# Side-chain replacements in a minibinder against a PRORP repeat region

The target is the pentacotripeptide-repeat region of a PRORP domain-containing protein from Ostreococcus: MASSEEMRILKDTTTKLRECAKRGAAATAVDLLVGLGREGVTPDAFAATACISACVNGKNMELAQKVYDEIFEKEVCAPDEVAVAELAKGYLNMDPPGWGRAMQLVNGAREKHDIALTSVTYNVLLNCCSASNDLLRAEEIVDRMVDEDVVADMWTLKAVEKRRAIRAYVKKQLLV

The starting design is a 64-residue minibinder: MKLTEEDFEVIDRIYDKLMILKFSGDEEAREAYDRIRKLYAYFMSMGYAEGLKEIDKELDKILK

The two are predicted to dock like this:
């Protein structure tokens, strides 16, 4: 499948994408991802997620969503939970938080791609709620975890450790 | 962010090792790749450098 040259190009590009993610260089990241296509190299979820992260960290949610749509909705590579979590985090860190957009994405992951979300995604979302001190939204996330039989782990409590009310609700509903 | 430049050196090593798992063609390697990619994403999101170091060590064991 991937030749030695294709693997080299993908590795080099993904390294650059991780640097873009660190700096929030959204436009540069998208140019790099598009450049893979011009080299005849199919991006993988790792490269696409790094590009999404660069867009999210650069506060460009429109571009983050476009990358998600072009790569995962068009099935350029298999969608996964990691990309869902990263994009949803981006929406919840907006001012005001894009709760509706984040929940559409979470619902779509199950409905469109049959992705069973785990504590990995929900802990990220809970951490966002903790950071914004949004008890109502945190309770909604916890209730969703209960409804979906998602098992909480030690990182679930860590995600909300700084907010007593959210932490209490997590303990009560998820038996941690 | 909580992650330092030194932590990104660990992250680069993790990526290289994950690519080896991804392209090995072995079902056990694919299952390890999927599991570890999820842990990696979680630790990156939380800025948990200790977890990333543990992933790096675990990948060394898997690739032996």
């Amino acid at each position: 499948m991937a030749s030695s040259e294709e693997m080299r190009i993908l590795k080099d590009t993904t390294t650059k994408l991780r640097e873009c993610a660190k700096r929030g260089a959204a436009a540069t990241a998208v140019d790099l991802l598009v450049g893979l296509g011009r080299e005849g190299v199919t991006p993988d979820a790792f490269a696409a997620t790094a590009c999404i992260s660069a867009c999210v960290n650069g506060k460009n949610m429109e571009l983050a969503q476009k990358v998600y749509d072009e790569i995962f909705e068009k099935e350029v590579c298999a969608p996964d939970e990691v990309a869902v979590a990263e994009l949803a985090k981006g929406y919840l860190n907006m001012d005001p938080p894009g709760w509706g957009r984040a929940m559409q994405l979470v619902n779509g992951a199950r409905e469109k791609h049959d992705i069973a979300l785990t504590s990995v995604t929900y802990n990220v979302l809970l951490n966002c709620c903790s950071a914004s001190n949004d008890l109502l939204r945190a309770e909604e996330i916890v209730d969703r975890m209960v409804d979906e039989d998602v098992v909480a782990d030690m990182w679930t409590l860590k995600a909300v450790e700084k907010r007593r009310a959210i932490r209490a609700y997590v303990k009560k509903q998820l038996l941690v | 962010m909580k992650l330092t430049e030194e932590d990104f050196e660990v992250i680069d090593r993790i990526y290289d090792k994950l690519m080896i798992l991804k392209f090995s063609g072995d079902e056990e390697a694919r299952e390890a790749y999927d599991r570890i990619r999820k842990l990696y994403a979680y630790f990156m999101s939380m800025g948990y450098a200790e977890g990333l170091k543990e992933i790096d060590k675990e990948l060394d064991k898997i690739l032996k």

The site is mostly helical. Binder helix 1 lies along target M7, K11, T14, R18 and K22 and reaches D44 and F46. Helix 2 runs from target F46 past V82 and V120 to W155, which the following binder loop also touches.

All complexes here are models, and every binding outcome is a prediction drawn from them rather than a measurement. Each variant is made from the running best and compared with it.

## D16Y+M19V

Predicted binding is weaker with D16Y+M19V. In helix 1, D16 forms a salt bridge with target K11, while M19 only grazes target D44. Tyrosine gives up that charge pairing and valine shortens the reach, though without a reliable model neither can be singled out. The starting design remains the running best.

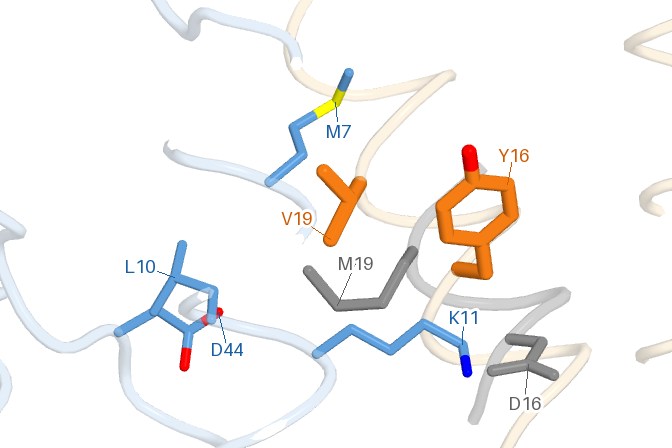
M19V and D16Y near target M7, L10, K11 and D44, with old side chains gray, new ones orange and target residues blue. Here and below, any dashes link polar atoms that lie close in one sampled model; the discussion ignores those that don't recur across predictions.

## Y15F+Y48V

Y15F+Y48V leaves predicted affinity about level. F15 keeps the tyrosine's packing against target K11, T14, R18 and F46, suggesting that the ring matters more than its hydroxyl. In the loop, V48 gives up Y48's contact with target W155 at no evident net cost. Neither replacement is kept.

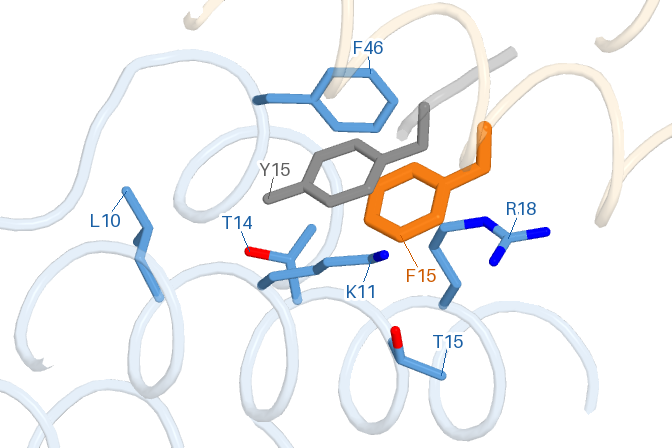
Y15F beside target L10, K11, T14, T15, R18 and F46.

## D16R+Y48P

Computed binding goes down with D16R+Y48P, and the variant's placement is uncertain. Arginine puts a positive charge where D16 pairs with target K11, inviting repulsion. Proline removes the ring lying on target W155 and restricts the loop's backbone. Either could contribute, and both are discarded.

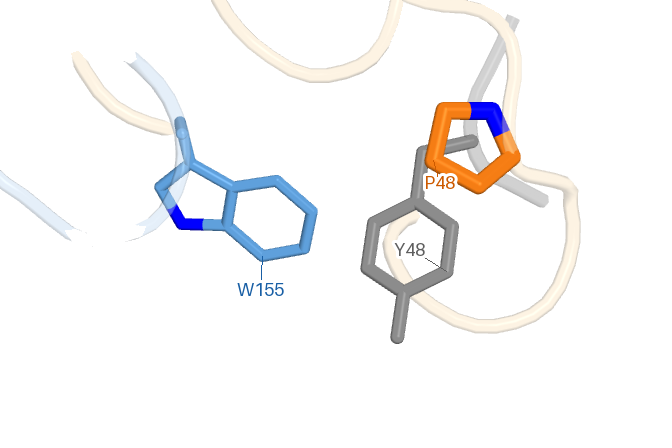
Y48P near target W155, with the variant overlaid on the earlier design's pose.

## E5K+Y15R

E5K+Y15R comes out behind in the prediction and is dropped. E5 forms a salt bridge with target K22, and Y15 packs between target K11 and R18. No dependable complex emerges, but both replacements plausibly bring positive charge against an already positive surface.

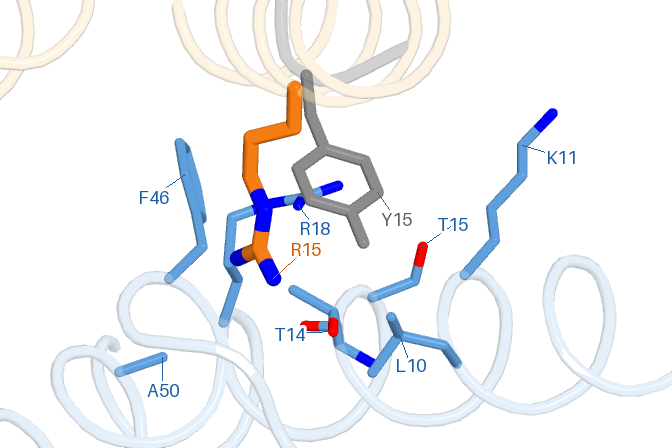
Y15R superimposed on the earlier pose, among target L10, K11, T14, T15, R18, F46 and A50.

## Y15L+F23R

Predicted affinity falls with Y15L+F23R. Leucine lacks the flat face that Y15 presents to target R18 and F46, and arginine substitutes a charge for the F23 ring on target M7. Losing these aromatic surfaces may be the cause, although the model is too uncertain to show it. The starting design stays.

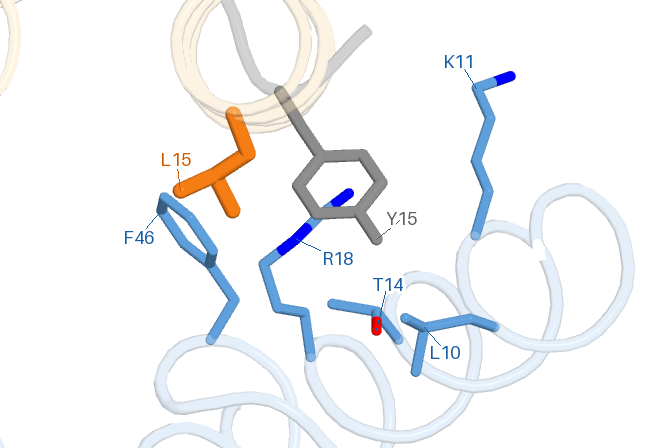
Y15L with target L10, K11, T14, R18 and F46.

## K22R+Y40F

K22R+Y40F gives weaker predicted binding and is set aside. Binder K22 forms a salt bridge with target D44, and Y40, in helix 2, packs against target F46. The replacements preserve charge and ring respectively, yet the variant has no convincing placement. The contacts do not explain why.

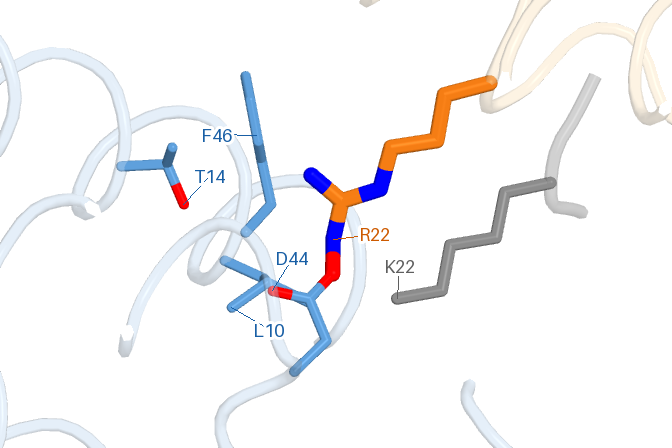
Binder K22R near target L10, T14, D44 and F46.

## Y33F+R37Y

With Y33F+R37Y, predicted affinity rises sharply. Both positions lie in helix 2. Y33 only skims target F46, whereas F33 packs against it. R37 hydrogen-bonds to target T49 and the A45 backbone and forms a salt bridge with D80. Y37 surrenders these polar links but keeps the packing on target F46 and V82.

A likely reading is that this greasy patch prefers rings to a charged group, which is costly to strip of water, though the credit belongs to the pair. Helix 1 also adjusts: D12 takes over the bridge to target K22 from E5, F8 leaves that lysine, and M19 gains target K11 and T14 as Y15 loses K11. This variant becomes the running best.

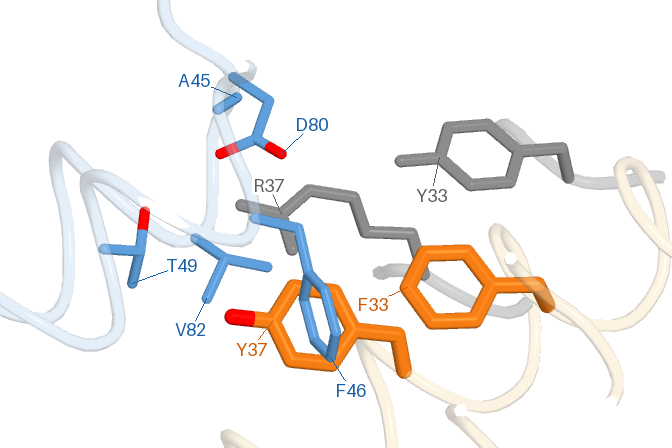
R37Y and Y33F beside target A45, F46, T49, D80 and V82.

## M19I+Y42E

Predicted binding is stronger with M19I+Y42E. I19 retains methionine's packing on target K11 and F46, though not T14 in this model. In helix 2, E42 trades the tyrosine's hydrogen bond to the target W155 backbone for one to N123, keeps packing on both residues and adds V120.

The less flexible isoleucine or the new hydrogen bond may account for the gain. It comes even though E42 sits near the like charge of target D153 and binder S45 slips off target K89. Both replacements are carried forward.

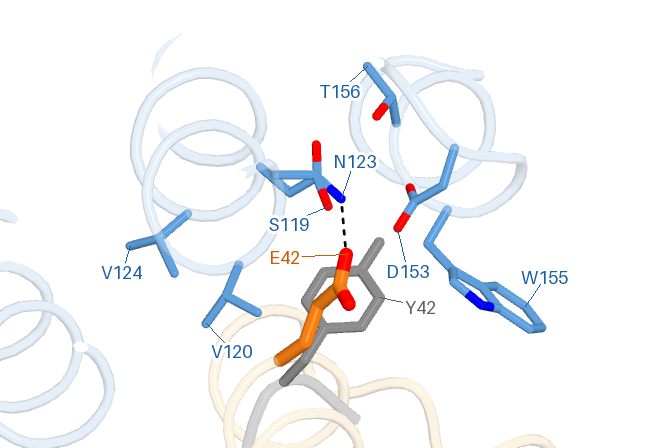
Y42E among target S119, V120, N123, V124, D153, W155 and T156.

## F23Y+F43Y

Computed binding goes up with F23Y+F43Y. F23 packs on target M7, L10 and K11. Y23 leaves M7, adds T14, D44 and F46, and hydrogen-bonds to T14 and D44. Y43 rests on target W155 just as F43 does. The hydroxyl at 23, finding polar partners beside a hydrophobic surface, is the more visible explanation, but it is not tested alone.

Elsewhere, binder K38 gains a salt bridge with target E81 and packing on V120, while binder K22 loses its bridge to target D44. The pair joins the running best.

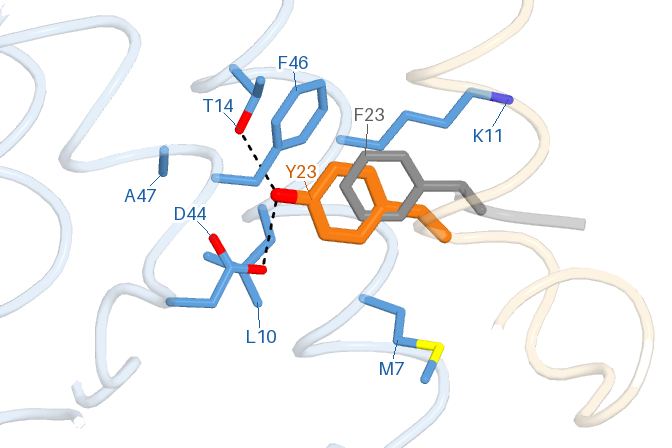
F23Y with target M7, L10, K11, T14, D44, F46 and A47.

## I19Y+E42Y

I19Y+E42Y comes out far behind in the prediction, with no trustworthy complex. I19 fits against target K11, T14, T15 and F46, where tyrosine may be too bulky. Restoring Y42 removes the glutamate's hydrogen bond to target N123, but earlier designs accommodate that tyrosine, so suspicion falls more on position 19. Neither is retained.

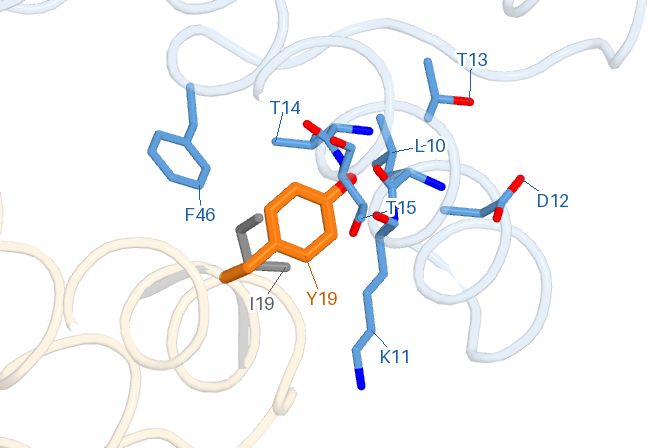
I19Y placed on the earlier pose, beside target L10, K11, D12, T13, T14, T15 and F46.

## A41S+Y48A

Predicted affinity rises with A41S+Y48A. S41, in helix 2, packs on target V82 as alanine does, and A48 still touches target W155 without a ring. The new interaction lies between them, where binder S45 hydrogen-bonds to target K89. A subtle repositioning may be responsible, since the replaced residues' own contacts do not explain the gain. This is the new running best.

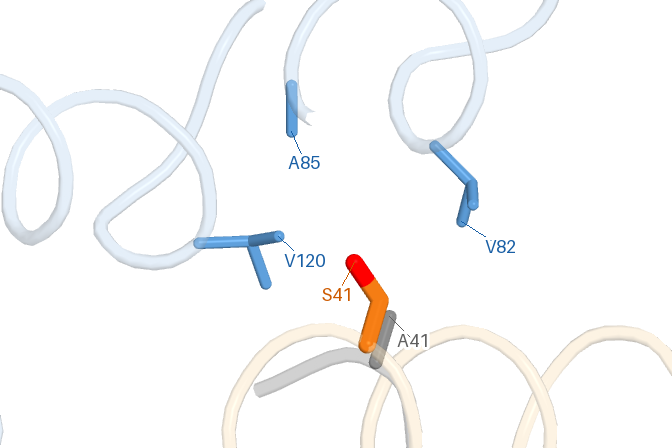
A41S near target V82, A85 and V120.

## Y23D+S41P

Computed binding drops steeply with Y23D+S41P, and the binder finds no settled position. Aspartate removes Y23's broad packing and brings a negative charge toward target D44. Proline, replacing S41 against target V82, lacks the backbone NH that a helix needs. Either could be damaging, and the running best is unchanged.

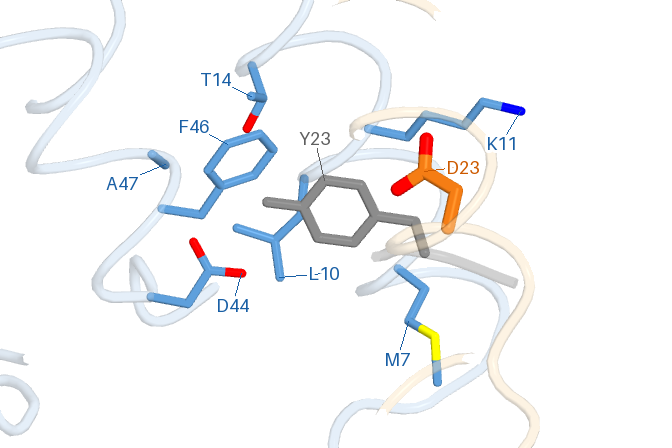
Y23D overlaid on the earlier pose, with target M7, L10, K11, T14, D44, F46 and A47.

## Y15F+K22R

Predicted binding is essentially unchanged with Y15F+K22R. F15 matches Y15 on target R18 and F46, again suggesting a dispensable hydroxyl. Binder R22 keeps the lysine's contact with target F46 and adds a salt bridge to D44, without net benefit. Arginine thus appears tolerated here, so the earlier K22R+Y40F result may reflect Y40F or the different background. The pair is not adopted.

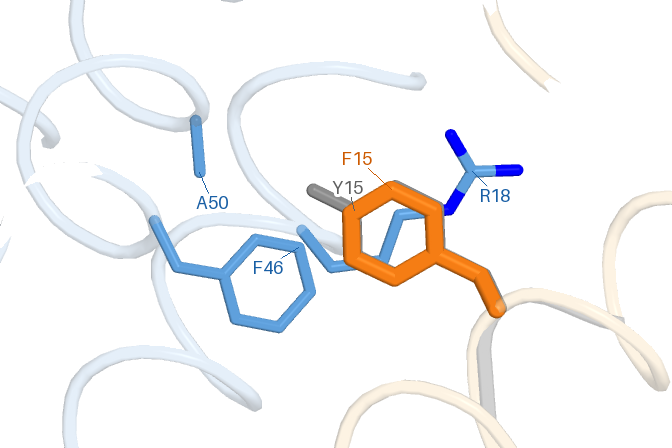
Y15F beside target R18, F46 and A50.

## D12K+K22S

Predicted affinity falls a long way with D12K+K22S. Binder D12 forms salt bridges with target R18 and K22, so lysine would turn attraction into repulsion. Serine at binder position 22 is probably too short to reach target F46. No reliable model confirms either effect, and both replacements are dropped.

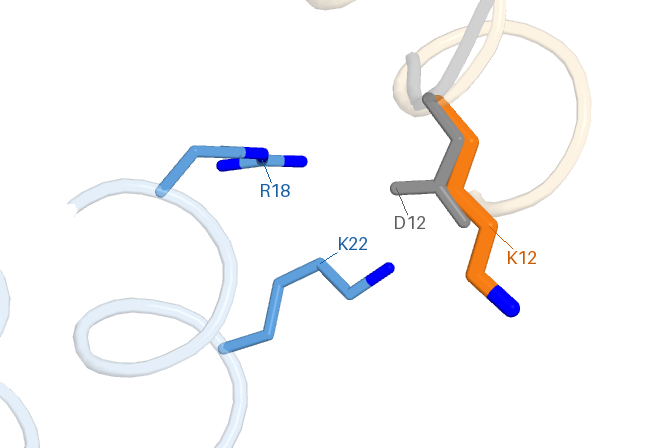
D12K facing target R18 and K22, laid onto the earlier pose.

## R30Y+E42P

R30Y+E42P makes predicted binding much weaker and is discarded. R30, in helix 2, only brushes target M1 and M7, and Y30 finds no lasting partner. P42 keeps target V120 but loses the glutamate's hydrogen bonds to S119 and N123 and its packing on W155.

Binder K38 also leaves target E81 and V120, and D12 loses target R18, although binder K22 regains target D44. Such widespread changes are consistent with proline disturbing helix 2.

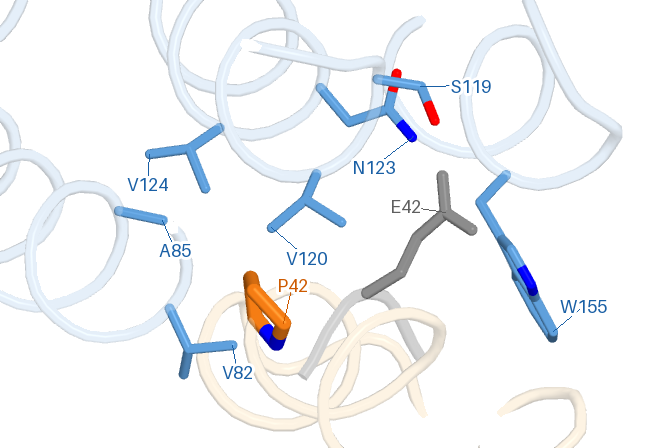
E42P among target V82, A85, S119, V120, N123, V124 and W155.

## D12S+I19L

Computed binding goes down heavily with D12S+I19L. S12 forfeits the salt bridges to target R18 and K22 and scarcely reaches the latter. L19 keeps target T14, T15 and F46 but loses K11. Binder Y23's packing on target T14 and S45's hydrogen bond to target K89 also disappear. The missing negative charge is a plausible cause, in line with D12K, though leucine's shape may contribute. Neither is kept.

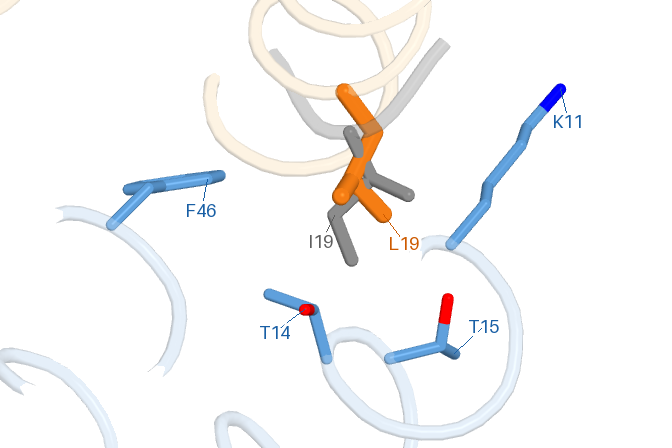
I19L with target K11, T14, T15 and F46.

## Y23F+F33M

Y23F+F33M lands far behind in the prediction and yields no credible complex. F23 cannot make the tyrosine's hydrogen bonds to target T14 and D44, and M33 replaces the ring on target F46 with a flexible chain. Earlier designs with F23 do dock, so the missing hydroxyl may be only part of the explanation. The running best stands.

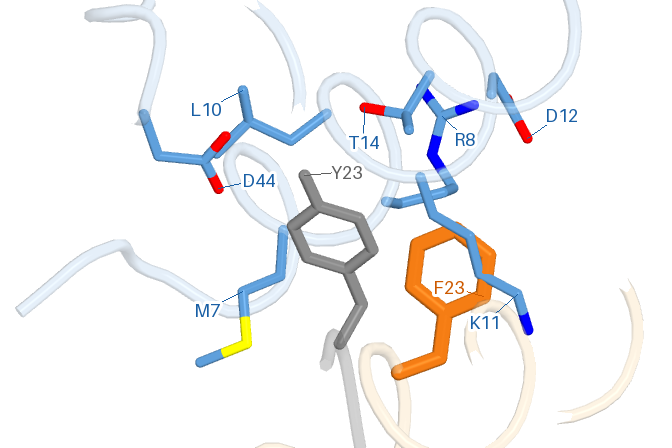
Y23F superimposed on the earlier pose, near target M7, R8, L10, K11, D12, T14 and D44.

## What this target wants from a binder

The best design overall carries M19I+F23Y+Y33F+R37Y+A41S+Y42E+F43Y+Y48A: MKLTEEDFEVIDRIYDKLIILKYSGDEEAREAFDRIYKLYSEYMSMGAAEGLKEIDKELDKILK

Its interface is modeled with confidence, and its predicted binding is far stronger than the starting design's.

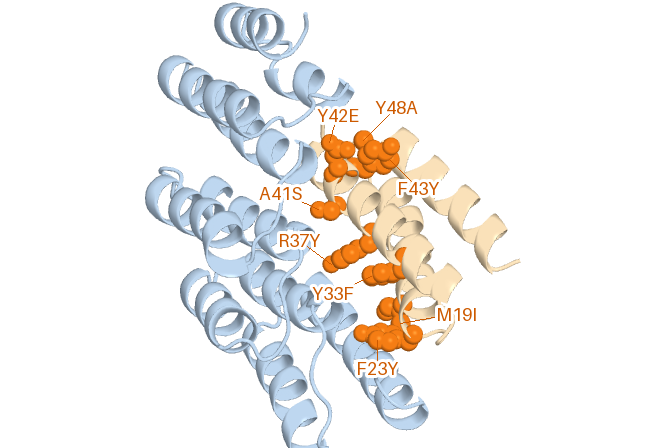
The final complex, with the target pale blue, the binder pale orange and side chains that differ from the start as orange spheres.

Because replacements come in pairs, individual preferences are inferences. The predictions chiefly favor hydrophobic packing around target F46, with rings at binder positions 15, 33 and 37 and isoleucine at 19. Tyrosine at 23 adds packing and hydrogen bonds to target T14 and D44. Position 15 accepts tyrosine or phenylalanine, and 22 a long lysine or arginine.

They also favor an acidic residue at binder position 12, facing target R18 and K22. Along helix 2, the preferred design pairs K38 with target E81, keeps a small residue at 41 against target V82, and uses E42 and S45 to hydrogen-bond with target S119, N123 and K89. Binder Y43 and M46 cover target W155, while alanine suffices at 48.

The predictions argue against positive charges facing target K11, R18 and K22, against removing the rings at binder positions 15, 23 and 33, against a bulky ring at 19, and against proline in helix 2 or at loop position 48.